# Tuning a nanobody against an archaeal nascent polypeptide-associated complex protein

A methionine at the very tip of the target chain nestles against the starting nanobody, offering both an oily side chain and a backbone that can hydrogen-bond. The target is an archaeal nascent polypeptide-associated complex protein, or possibly one domain of it.

Target sequence: MVFNPRMSRRETERLLRRMGISMEELEGVEEVRIITNDKTIVVKAPQVLRLMASGTPIFQVTGEISEEGREVSVRSESKFTEEDVLFVAHQTGKTLEEARSALVGADGDLAKAILLLKS

Starting nanobody: QVQLQESGGGLVQAGGSLRLSCAASGSLGIILVWDWDRQAPGKQRELVATIAIGGKTYYADSVKGRFTISRDNAKNTVYLQMNSLKPEDTAVYYCNAVTVDAPFNFYFYWGQGTQVTVSS

Computed backbone of the complex, before any changes:
């Protein structure tokens, strides 16, 4: 094995660089956001290592994890359908986006969404 | 606990082929480099082949054109395809891995070895 445990960190990094691998720690990262179709994963105050391997970047993110994303994923597995949005819009005279926002706020309750928009 | 396990060794006649596999089990950081070493009786361990995470490879002159290293990142597995085997290839073959974890901790793992014997 070209690498061995008795090598210094610097010597190990030098050998990796000859193999087309470079790495650096990104400093000052306040958060990392991974946005998916149903949620956002947030890593606060992360340690971030950037690897470059033959021109391909790879990030290792370590830190406190939380999940957000009610605001981006609600529409995909929501407690209401597109027909519900149309119904609320027609019943209230509001736009489709206004009806959708009201249904989000009402947690899919049609009657509550209509009430919110008519008050 | 991380363990590397080799398989695919055995007895083969000269001119034959073998495929070695090495799978990592347990919690690993990012595997930066796999390599295959070998040690014949009475000889020092020598590097056979290396593959880096980006796909860059290196081969010892004695095996170039006959051996091919490859990796399957999803399975944490490295392979060594050995063709046109010679009696001189007889050795215990070891897989090794170098990993990194944040912030910059390097870890070194080695397998227990698999015997390859090439008869004339």
């Amino acid at each position: 094995m070209v690498f061995n445990p008795r090598m210094s960190r610097r010597e190990t990094e030098r050998l990796l660089r000859r193999m087309g691998i470079s790495m650096e720690e990104l400093e000052g990262v306040e958060e990392v956001r991974i946005i998916t179709n149903d949620k956002t994963i947030v890593v606060k105050a992360p340690q971030v290592l950037r690897l470059m391997a033959s021109g391909t970047p790879i990030f290792q993110v370590t830190g406190e994890i939380s999940e957000e994303g009610r605001e981006v994923s609600v529409r995909s597995e929501s407690k209401f359908t597109e027909e519900d949005v149309l119904f609320v819009a027609h019943q209230t005279g509001k736009t489709l986006e206004e009806a959708r926002s009201a249904l989000v706020g009402a947690d899919g309750d049609l009657a509550k969404a209509i009430l919110l928009l008519k008050s | 606990q991380v363990q590397l396990q080799e398989s695919g060794g055995g007895l083969v006649q000269a001119g034959g082929s073998l495929r070695l596999s090495c799978a990592a089990s347990g919690s690993l950081g990012i595997i930066l480099v796999w390599d295959w070493d070998r040690q014949a009786p009475g000889k020092q361990r020598e590097l056979v082949a290396t593959i880096a995470i980006g796909g860059k490879t290196y081969y010892a002159d004695s095996v170039k054109g006959r051996f091919t290293i490859s990796r399957d990142n999803a399975k944490n597995t490295v392979y060594l395809q050995m063709n046109s085997l010679k009696p001189e290839d007889t050795a215990v073959y070891y897989c090794n891995a170098v990993t990194v974890d944040a912030p910059f901790n390097f870890y070194f793992y080695w397998g227990q070895g698999t015997q390859v014997t090439v008869s004339s």

Every structure and binding effect here comes from computation, not measurement. Numbering is sequential along each chain, without an antibody scheme. Each step makes swaps in the binder and is compared with the incumbent, the best design so far.

## Step 1: Ile53Trp/Gly54Thr/Phe104Met

Problem: In CDR2, Ile53 meets target Ile21 and Ile58, while Gly54 skims target Ala53 and Ser54. CDR3's Phe104 covers target Arg9, Glu13, Met23 to Glu25 and Leu49. What happens when all three change?

Solution: The predicted effect is strongly negative, and no reliable complex emerges. Added bulk may crowd CDR2, but the swaps cannot be separated.

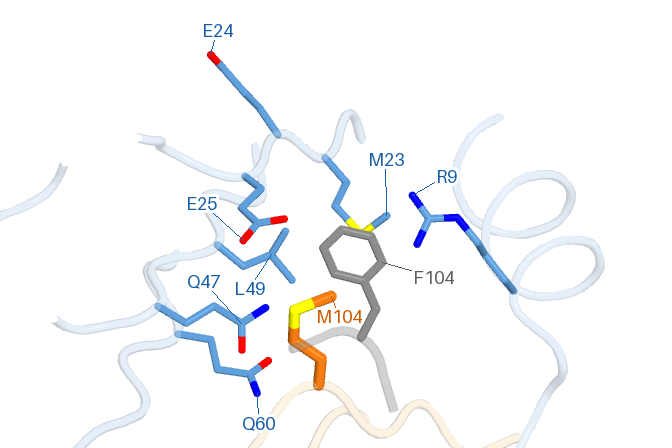
Phe104Met near target Arg9, Met23 and Glu24, with the old side chain gray, the new one orange and target residues blue. Dashes in these pictures mark polar contacts in a single prediction; the discussion ignores those that don't recur across predictions.

## Step 2: Leu32Ile/Thr50His

Problem: CDR1's Leu32 sits among target Leu16, Ile21, Met23 and Leu51, and Thr50 touches target Met19. How do an isomer and a ring fare?

Solution: Predicted binding is much weaker, with the nanobody's placement uncertain. Isoleucine's earlier branch or histidine's polar ring may fit these oily surfaces poorly.

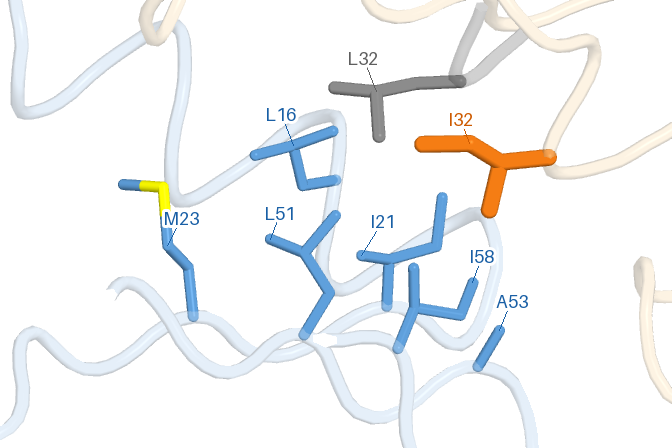
Leu32Ile among target Leu16, Ile21, Met23 and Leu51.

## Step 3: Ile30Gln/Phe106Ala

Problem: Ile30 contacts target Leu51 and Gln60. Phe106 lies against target Met23 and the helix bearing Arg9, Thr12, Glu13 and Leu16. What does reducing their hydrophobic surface do?

Solution: The pair is expected to hurt, and gives no dependable binding geometry. Stripping the ring from position 106 plausibly leaves the helix uncovered, though Gln30 may contribute.

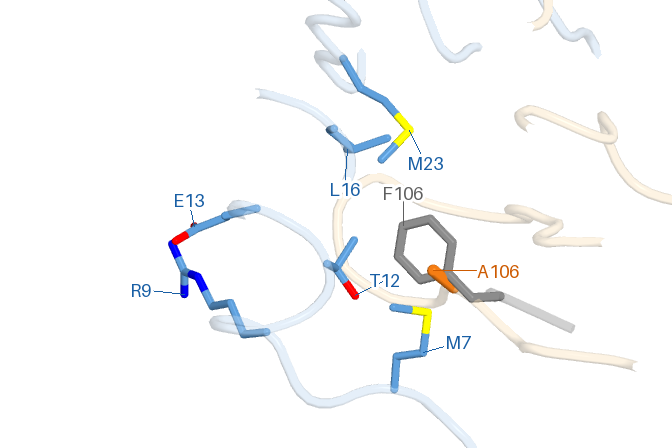
Phe106Ala beside target Thr12, Leu16 and Met23.

## Step 4: Lys56Pro/Pro103Arg

Problem: Lys56 hydrogen-bonds to the backbone of target Arg18 and touches target Met19. Pro103 only grazes target Glu25 and Gln47. Does the exchange matter?

Solution: Predicted binding is essentially unchanged, and the incumbent stays. Pro56 merely brushes target Ser54, Arg103 brushes target Arg9, and binder Leu32 leaves target Leu51. The lysine's hydrogen bond appears dispensable.

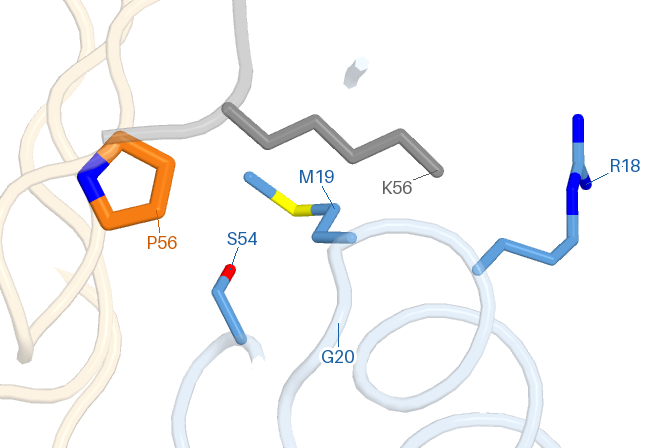
Lys56Pro near target Arg18, Met19 and Ser54.

## Step 5: Ile53Val/Asn105Ile/Phe106Ile

Problem: Ile53 rests on target Ile21 and Ile58, Asn105 has no lasting partner, and Phe106 covers the target helix. What do three branched aliphatic replacements do?

Solution: The modelled interaction gets weaker, and its arrangement is unresolved. Smaller side chains at 53 and 106 may underfill their sites, consistent with the loss involving Ala106.

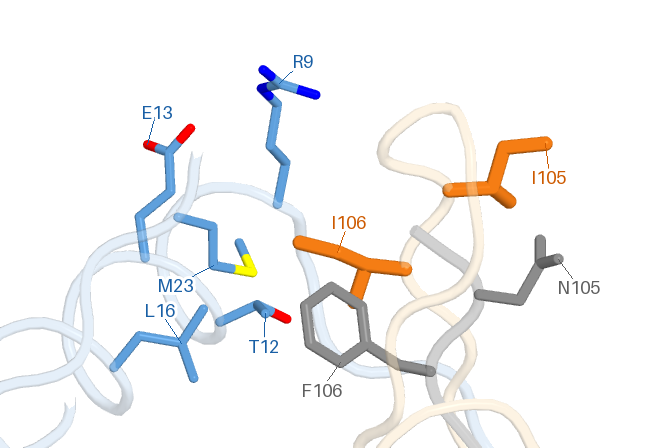
Phe106Ile and Asn105Ile near target Arg9, Thr12 and Leu16.

## Step 6: Gly54Leu/Phe108Leu

Problem: Gly54 lies close to target Ala53 and Ser54, while Phe108 leans on target Phe3, Asn4 and Pro5. How does leucine serve in both places?

Solution: This is a large predicted loss, without a trustworthy model of the complex. Leucine may be too big at 54 or lack the flat face needed at 108.

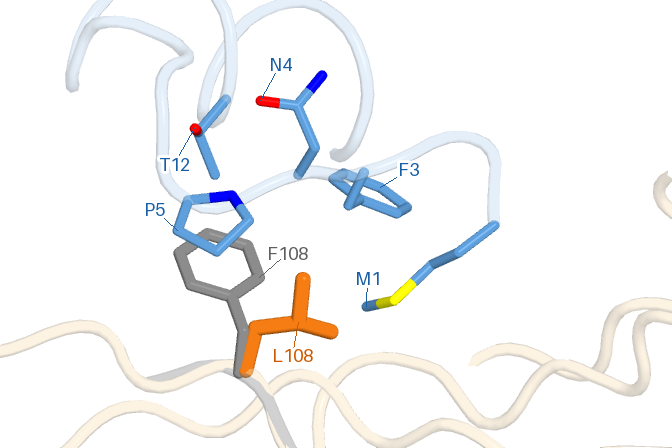
Phe108Leu, laid onto the earlier design's pose, beside target Phe3, Asn4 and Pro5.

## Step 7: Val98Met/Phe104Met

Problem: CDR3's Val98 touches target Met1 and Phe3, and Phe104 spans the patch around target Met23. What do two flexible methionines bring?

Solution: The predicted effect is positive, making this the incumbent. Met98 keeps target Phe3 and trades Met1 for Thr12 and Leu16, while Met104 retains target Arg9, Glu13, Met23 and Glu24. Binder Val100 gains a backbone hydrogen bond to target Gln60. The longer reach at 98 probably fills space beside the helix, though neither swap is isolated.

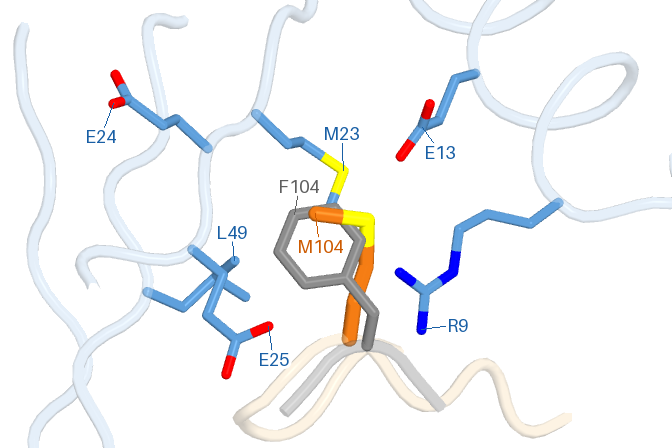
Phe104Met against target Arg9, Glu13, Met23 and Glu24.

## Step 8: Ile30Arg/Val33Trp/Ala52Leu

Problem: Ile30 meets target Leu51 and Gln60, Val33 meets target Phe3 and Met19, and Ala52 also touches that methionine. What follows from enlarging all three?

Solution: The modelled interaction gets far weaker, and no convincing fit is found. Crowding around target Met19 is one possibility, and a charge beside target Leu51 another.

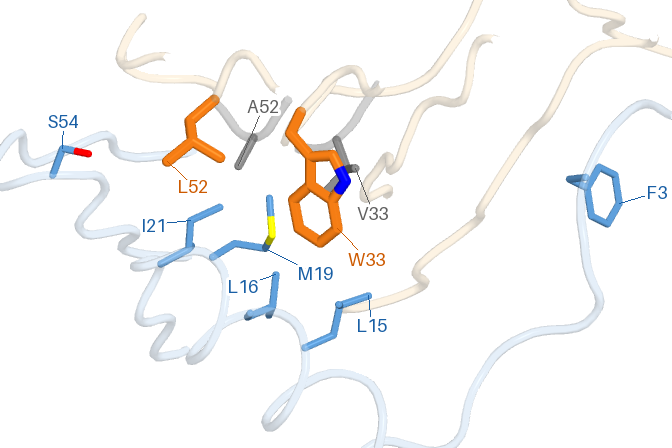
Val33Trp and Ala52Leu near target Phe3, Leu16 and Met19.

## Step 9: Leu32Val/Gly54Ala/Phe108Ser

Problem: Leu32 touches target Leu16, Ile21 and Leu51, Gly54 skims target Ala53 and Ser54, and Phe108 covers target Met1 and Phe3 to Pro5. How do small replacements perform?

Solution: They are expected to hurt badly. Ala54 settles against target Ala53, but Val32 keeps only target Leu16 and Ser108 scarcely reaches target Pro5. Binder Val33 also loses its partners. Lost hydrophobic coverage is the likely cause.

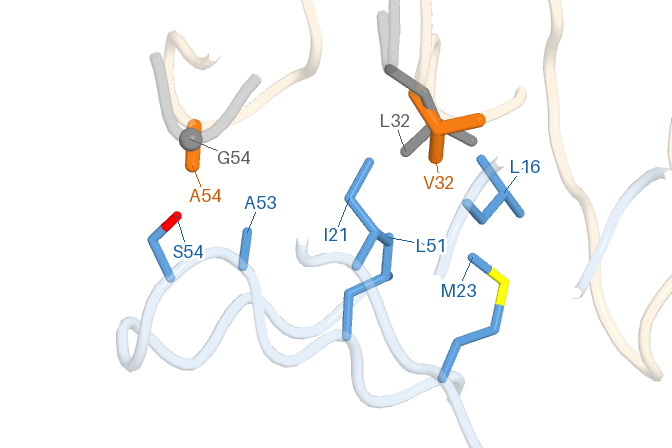
Leu32Val and Gly54Ala near target Leu16, Ile21, Leu51 and Ala53.

## Step 10: Lys56Phe/Phe108Tyr

Problem: Lys56 bonds to the target Arg18 backbone and touches target Met19, while Phe108 covers the target's N-terminal segment. What does an aromatic pair do?

Solution: A predicted gain brings both swaps into the incumbent. Phe56 lies against target Met19 without the hydrogen bond, and Tyr108 holds target Phe3, Asn4 and Pro5. Aromatic rings often pair well with methionine sulfur, which may help here, but the contacts alone do not explain the gain.

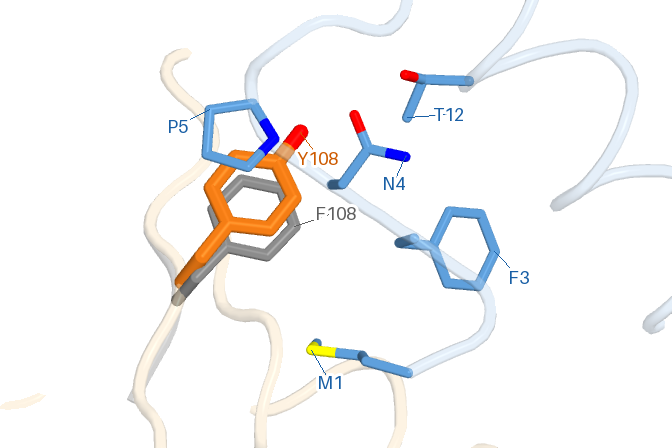
Phe108Tyr beside target Phe3, Asn4 and Pro5.

## Step 11: Val100Tyr/Met104Trp

Problem: Val100 touches target Leu49, and Met104 reaches target Arg9, Glu13, Met23 and Glu24. What is the effect of large rings here?

Solution: Predicted binding is weaker. Tyr100 adds target Met23, but Trp104 drops target Glu24, and binder Asp101 loses its hydrogen bond to target Gln60. The rings may compete for room around that methionine.

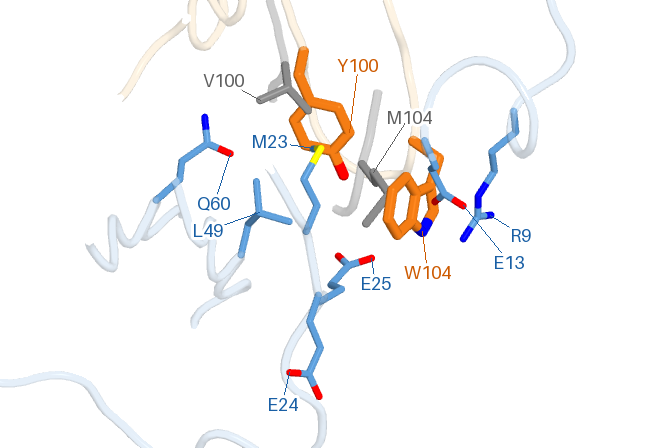
Met104Trp and Val100Tyr near target Met23, Glu24 and Leu49.

## Step 12: Ala52Leu/Phe56Met

Problem: Ala52 and Phe56 both contact target Met19. How does it respond to leucine and methionine?

Solution: The predicted effect is negative. Leu52 adds target Ile21, but Met56 only grazes target Met19. Binder Asp35 and Asp37 lose their hydrogen bonds to the backbones of target Val2 and Met1, suggesting that the nanobody shifts.

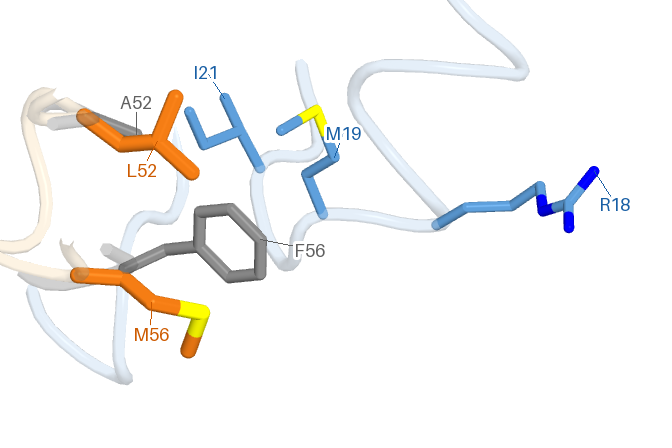
Ala52Leu and Phe56Met around target Met19 and Ile21.

## Step 13: Leu32Lys/Phe56Trp

Problem: Leu32 sits among target Leu16, Met23 and Leu51, and Phe56 rests on target Met19. What do a charge and a wider ring do?

Solution: Predicted binding is far weaker, with no credible docking arrangement. Burying lysine among oily residues is probably costly, so tryptophan's own effect remains unknown.

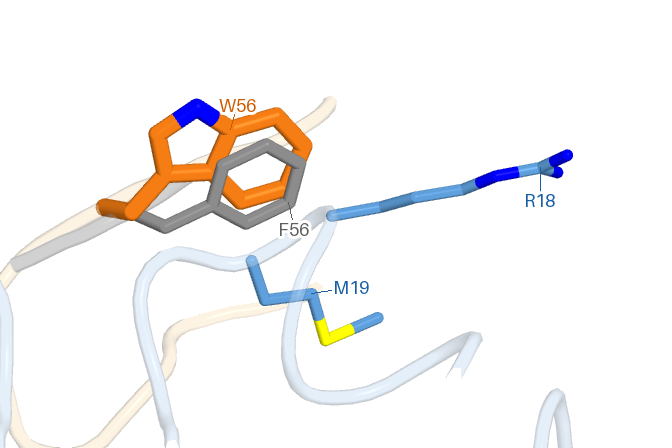
Phe56Trp, laid onto the earlier design's pose, near target Arg18 and Met19.

## Step 14: Ala52Gly/Ala102Gly

Problem: Ala52 touches target Met19. Ala102 touches target Gln47 and hydrogen-bonds through its backbone to target Gln60. What does removing their methyl groups do?

Solution: A large predicted loss follows, and the binding mode becomes uncertain. Glycine may both sacrifice snug contacts and loosen the loops.

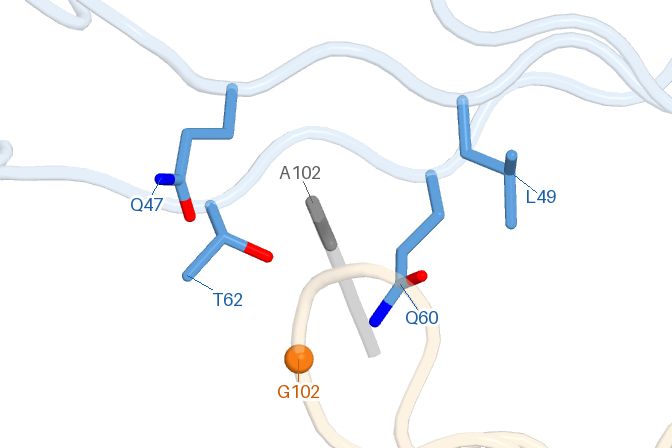
Ala102Gly near target Gln47, Gln60 and Thr62.

## Step 15: Phe56Ala/Met98Leu

Problem: Phe56 covers target Met19, while Met98 reaches target Phe3, Thr12 and Leu16. How do shorter side chains compare?

Solution: The modelled interaction gets much weaker. Leu98 keeps the same partners, but Ala56 has none, and binder Asp35 and Asn96 let go of target Met1. Losing the ring may matter, although Pro56 was tolerated in step 4, so leucine's shape could share the blame.

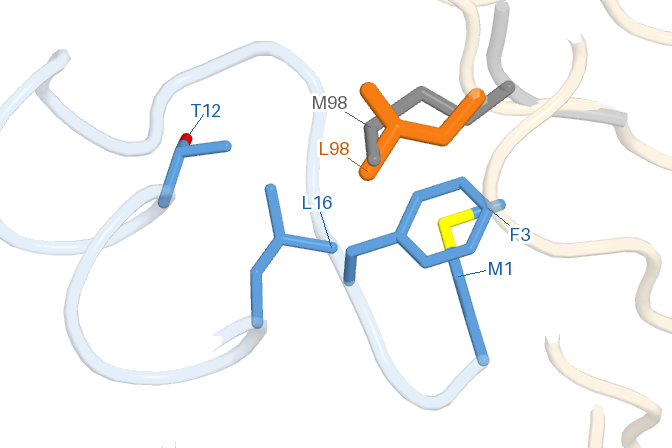
Met98Leu among target Phe3, Thr12 and Leu16.

## Step 16: Phe56Val/Tyr108Thr

Problem: Phe56 meets target Met19, and Tyr108 meets target Phe3, Asn4 and Pro5. What happens with small branched residues instead?

Solution: The swaps are expected to hurt. Val56 still touches target Met19, but Thr108 only brushes target Pro5. Together with the Leu108 and Ser108 variants, this suggests that the target's N-terminal segment favors a ring.

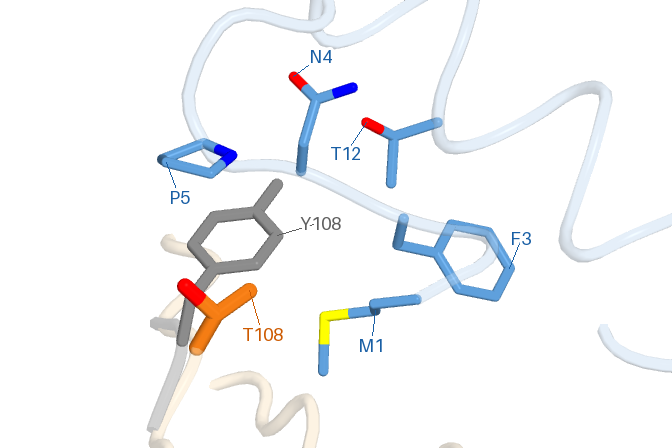
Tyr108Thr near target Phe3, Asn4 and Pro5.

## Step 17: Ile30Leu/Gly54Ser/Pro103Gly

Problem: Ile30 contacts target Leu51 and Gln60, Gly54 makes a backbone hydrogen bond to target Ser54, and Pro103 touches target Glu25. What do these swaps change?

Solution: Predicted binding is stronger, and all three join the incumbent. Binder Ser54 keeps the backbone bond, adds a hydrogen bond to the target Met19 backbone, and nestles against target Gly20 and Ala53. Leu30 keeps its partners, while Gly103 makes only glancing contact. Nearby, binder Val100 gains a bond to target Gln60 as binder Asp101 and Ala102 lose theirs. Serine's compact hydroxyl is a plausible contributor, though it is never tested alone.

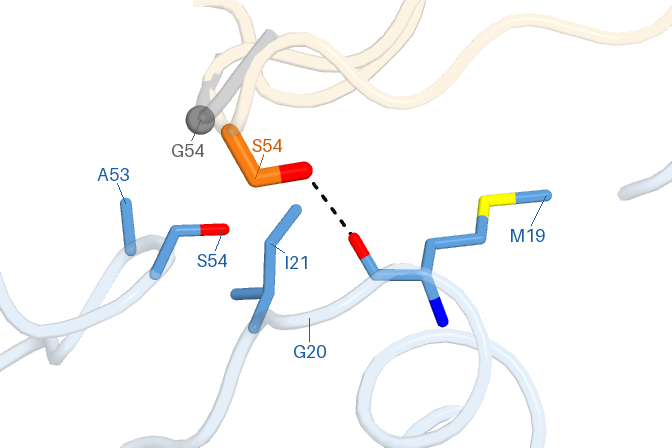
Gly54Ser beside target Met19, Gly20, Ala53 and Ser54.

## Step 18: Leu30Thr/Met98Tyr/Met104Val

Problem: Leu30 touches target Leu51 and Gln60, Met98 bridges target Phe3 and the helix, and Met104 spreads around target Met23. How do less flexible replacements fare?

Solution: The predicted effect is strongly negative. Thr30 hydrogen-bonds to target Gln60, but Tyr98 retains only target Phe3, and Val104 only target Arg9 and Met23. The binder's aspartate bonds to target Met1 and Val2 also vanish. Lost coverage probably outweighs the new polar contact.

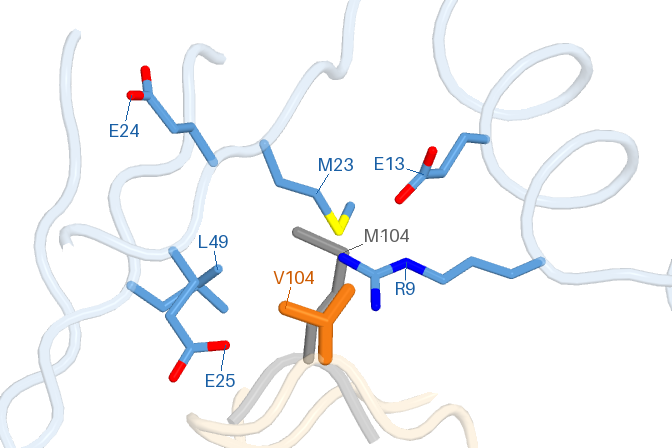
Met104Val near target Arg9, Met23 and Leu49.

## Step 19: Thr50Phe/Ala102His/Gly103Thr

Problem: Thr50 skims target Val2 and Met19, Ala102 meets target Gln47, Gln60 and Thr62, and Gly103 grazes target Glu25 and Gln47. What does extra bulk do?

Solution: The result is a predicted loss. Phe50 engages target Val2 and Met19, His102 hydrogen-bonds to target Gln47, and Thr103 makes little contact. However, binder Leu30 leaves target Leu51 and Gln60, and binder Leu47 leaves target Val2. The new contacts seem to displace established ones.

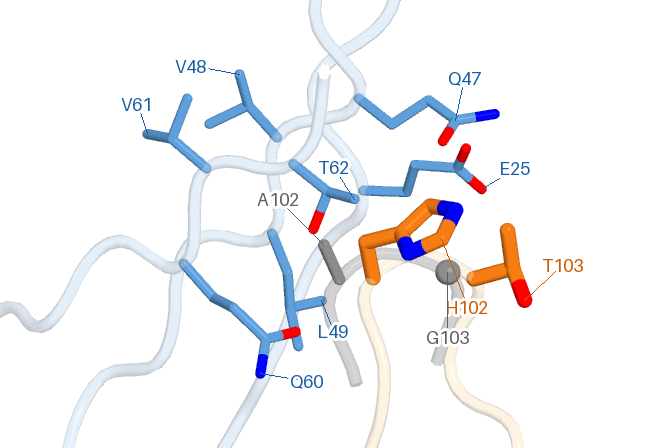
Ala102His and Gly103Thr near target Glu25, Gln47 and Thr62.

## What this target wants

The best design comes from step 17 and carries Ile30Leu/Gly54Ser/Lys56Phe/Val98Met/Pro103Gly/Phe104Met/Phe108Tyr. Its predicted binding is far stronger than the start's, and its interface is modelled with confidence.

Final nanobody: QVQLQESGGGLVQAGGSLRLSCAASGSLGLILVWDWDRQAPGKQRELVATIAISGFTYYADSVKGRFTISRDNAKNTVYLQMNSLKPEDTAVYYCNAMTVDAGMNFYYYWGQGTQVTVSS

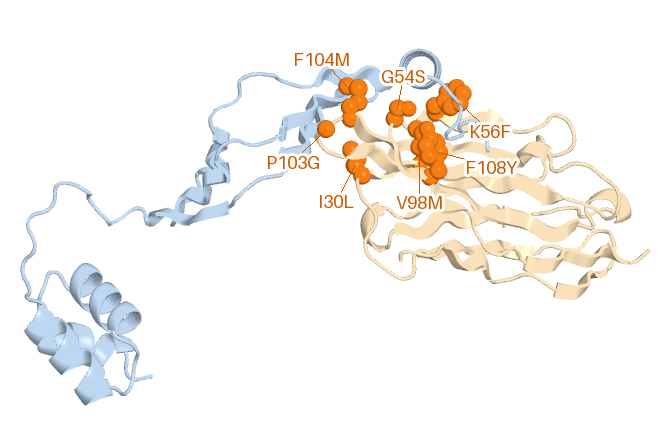
The final complex, with the target pale blue, the binder pale orange and side chains that differ from the start as orange spheres.

Because swaps came in groups, preferences at single positions are inferences. The predictions favor an aromatic ring at binder position 108 against target Phe3 to Pro5, and phenylalanine at 106 over target Thr12, Leu16 and Met23. They favor flexible methionines at 98, between target Phe3 and the helix, and at 104, across the patch around target Met23.

Around target Met19, the preferred binder set is a compact Ala52, a hydrogen-bonding Ser54 and an aromatic Phe56. Binder Leu30, Leu32, Val33 and Ile53 supply aliphatic contacts nearby. Binder Asp35 and Asp37 hold the backbone of the target's tip, while the backbone of binder Val100 and Asp101 engages target Gln60.

The predictions argue against charge at binder position 32, losing the rings at 106 or 108, and extra bulk at 33, 52, 100 or 102. A new contact is a poor bargain when established ones are lost in exchange.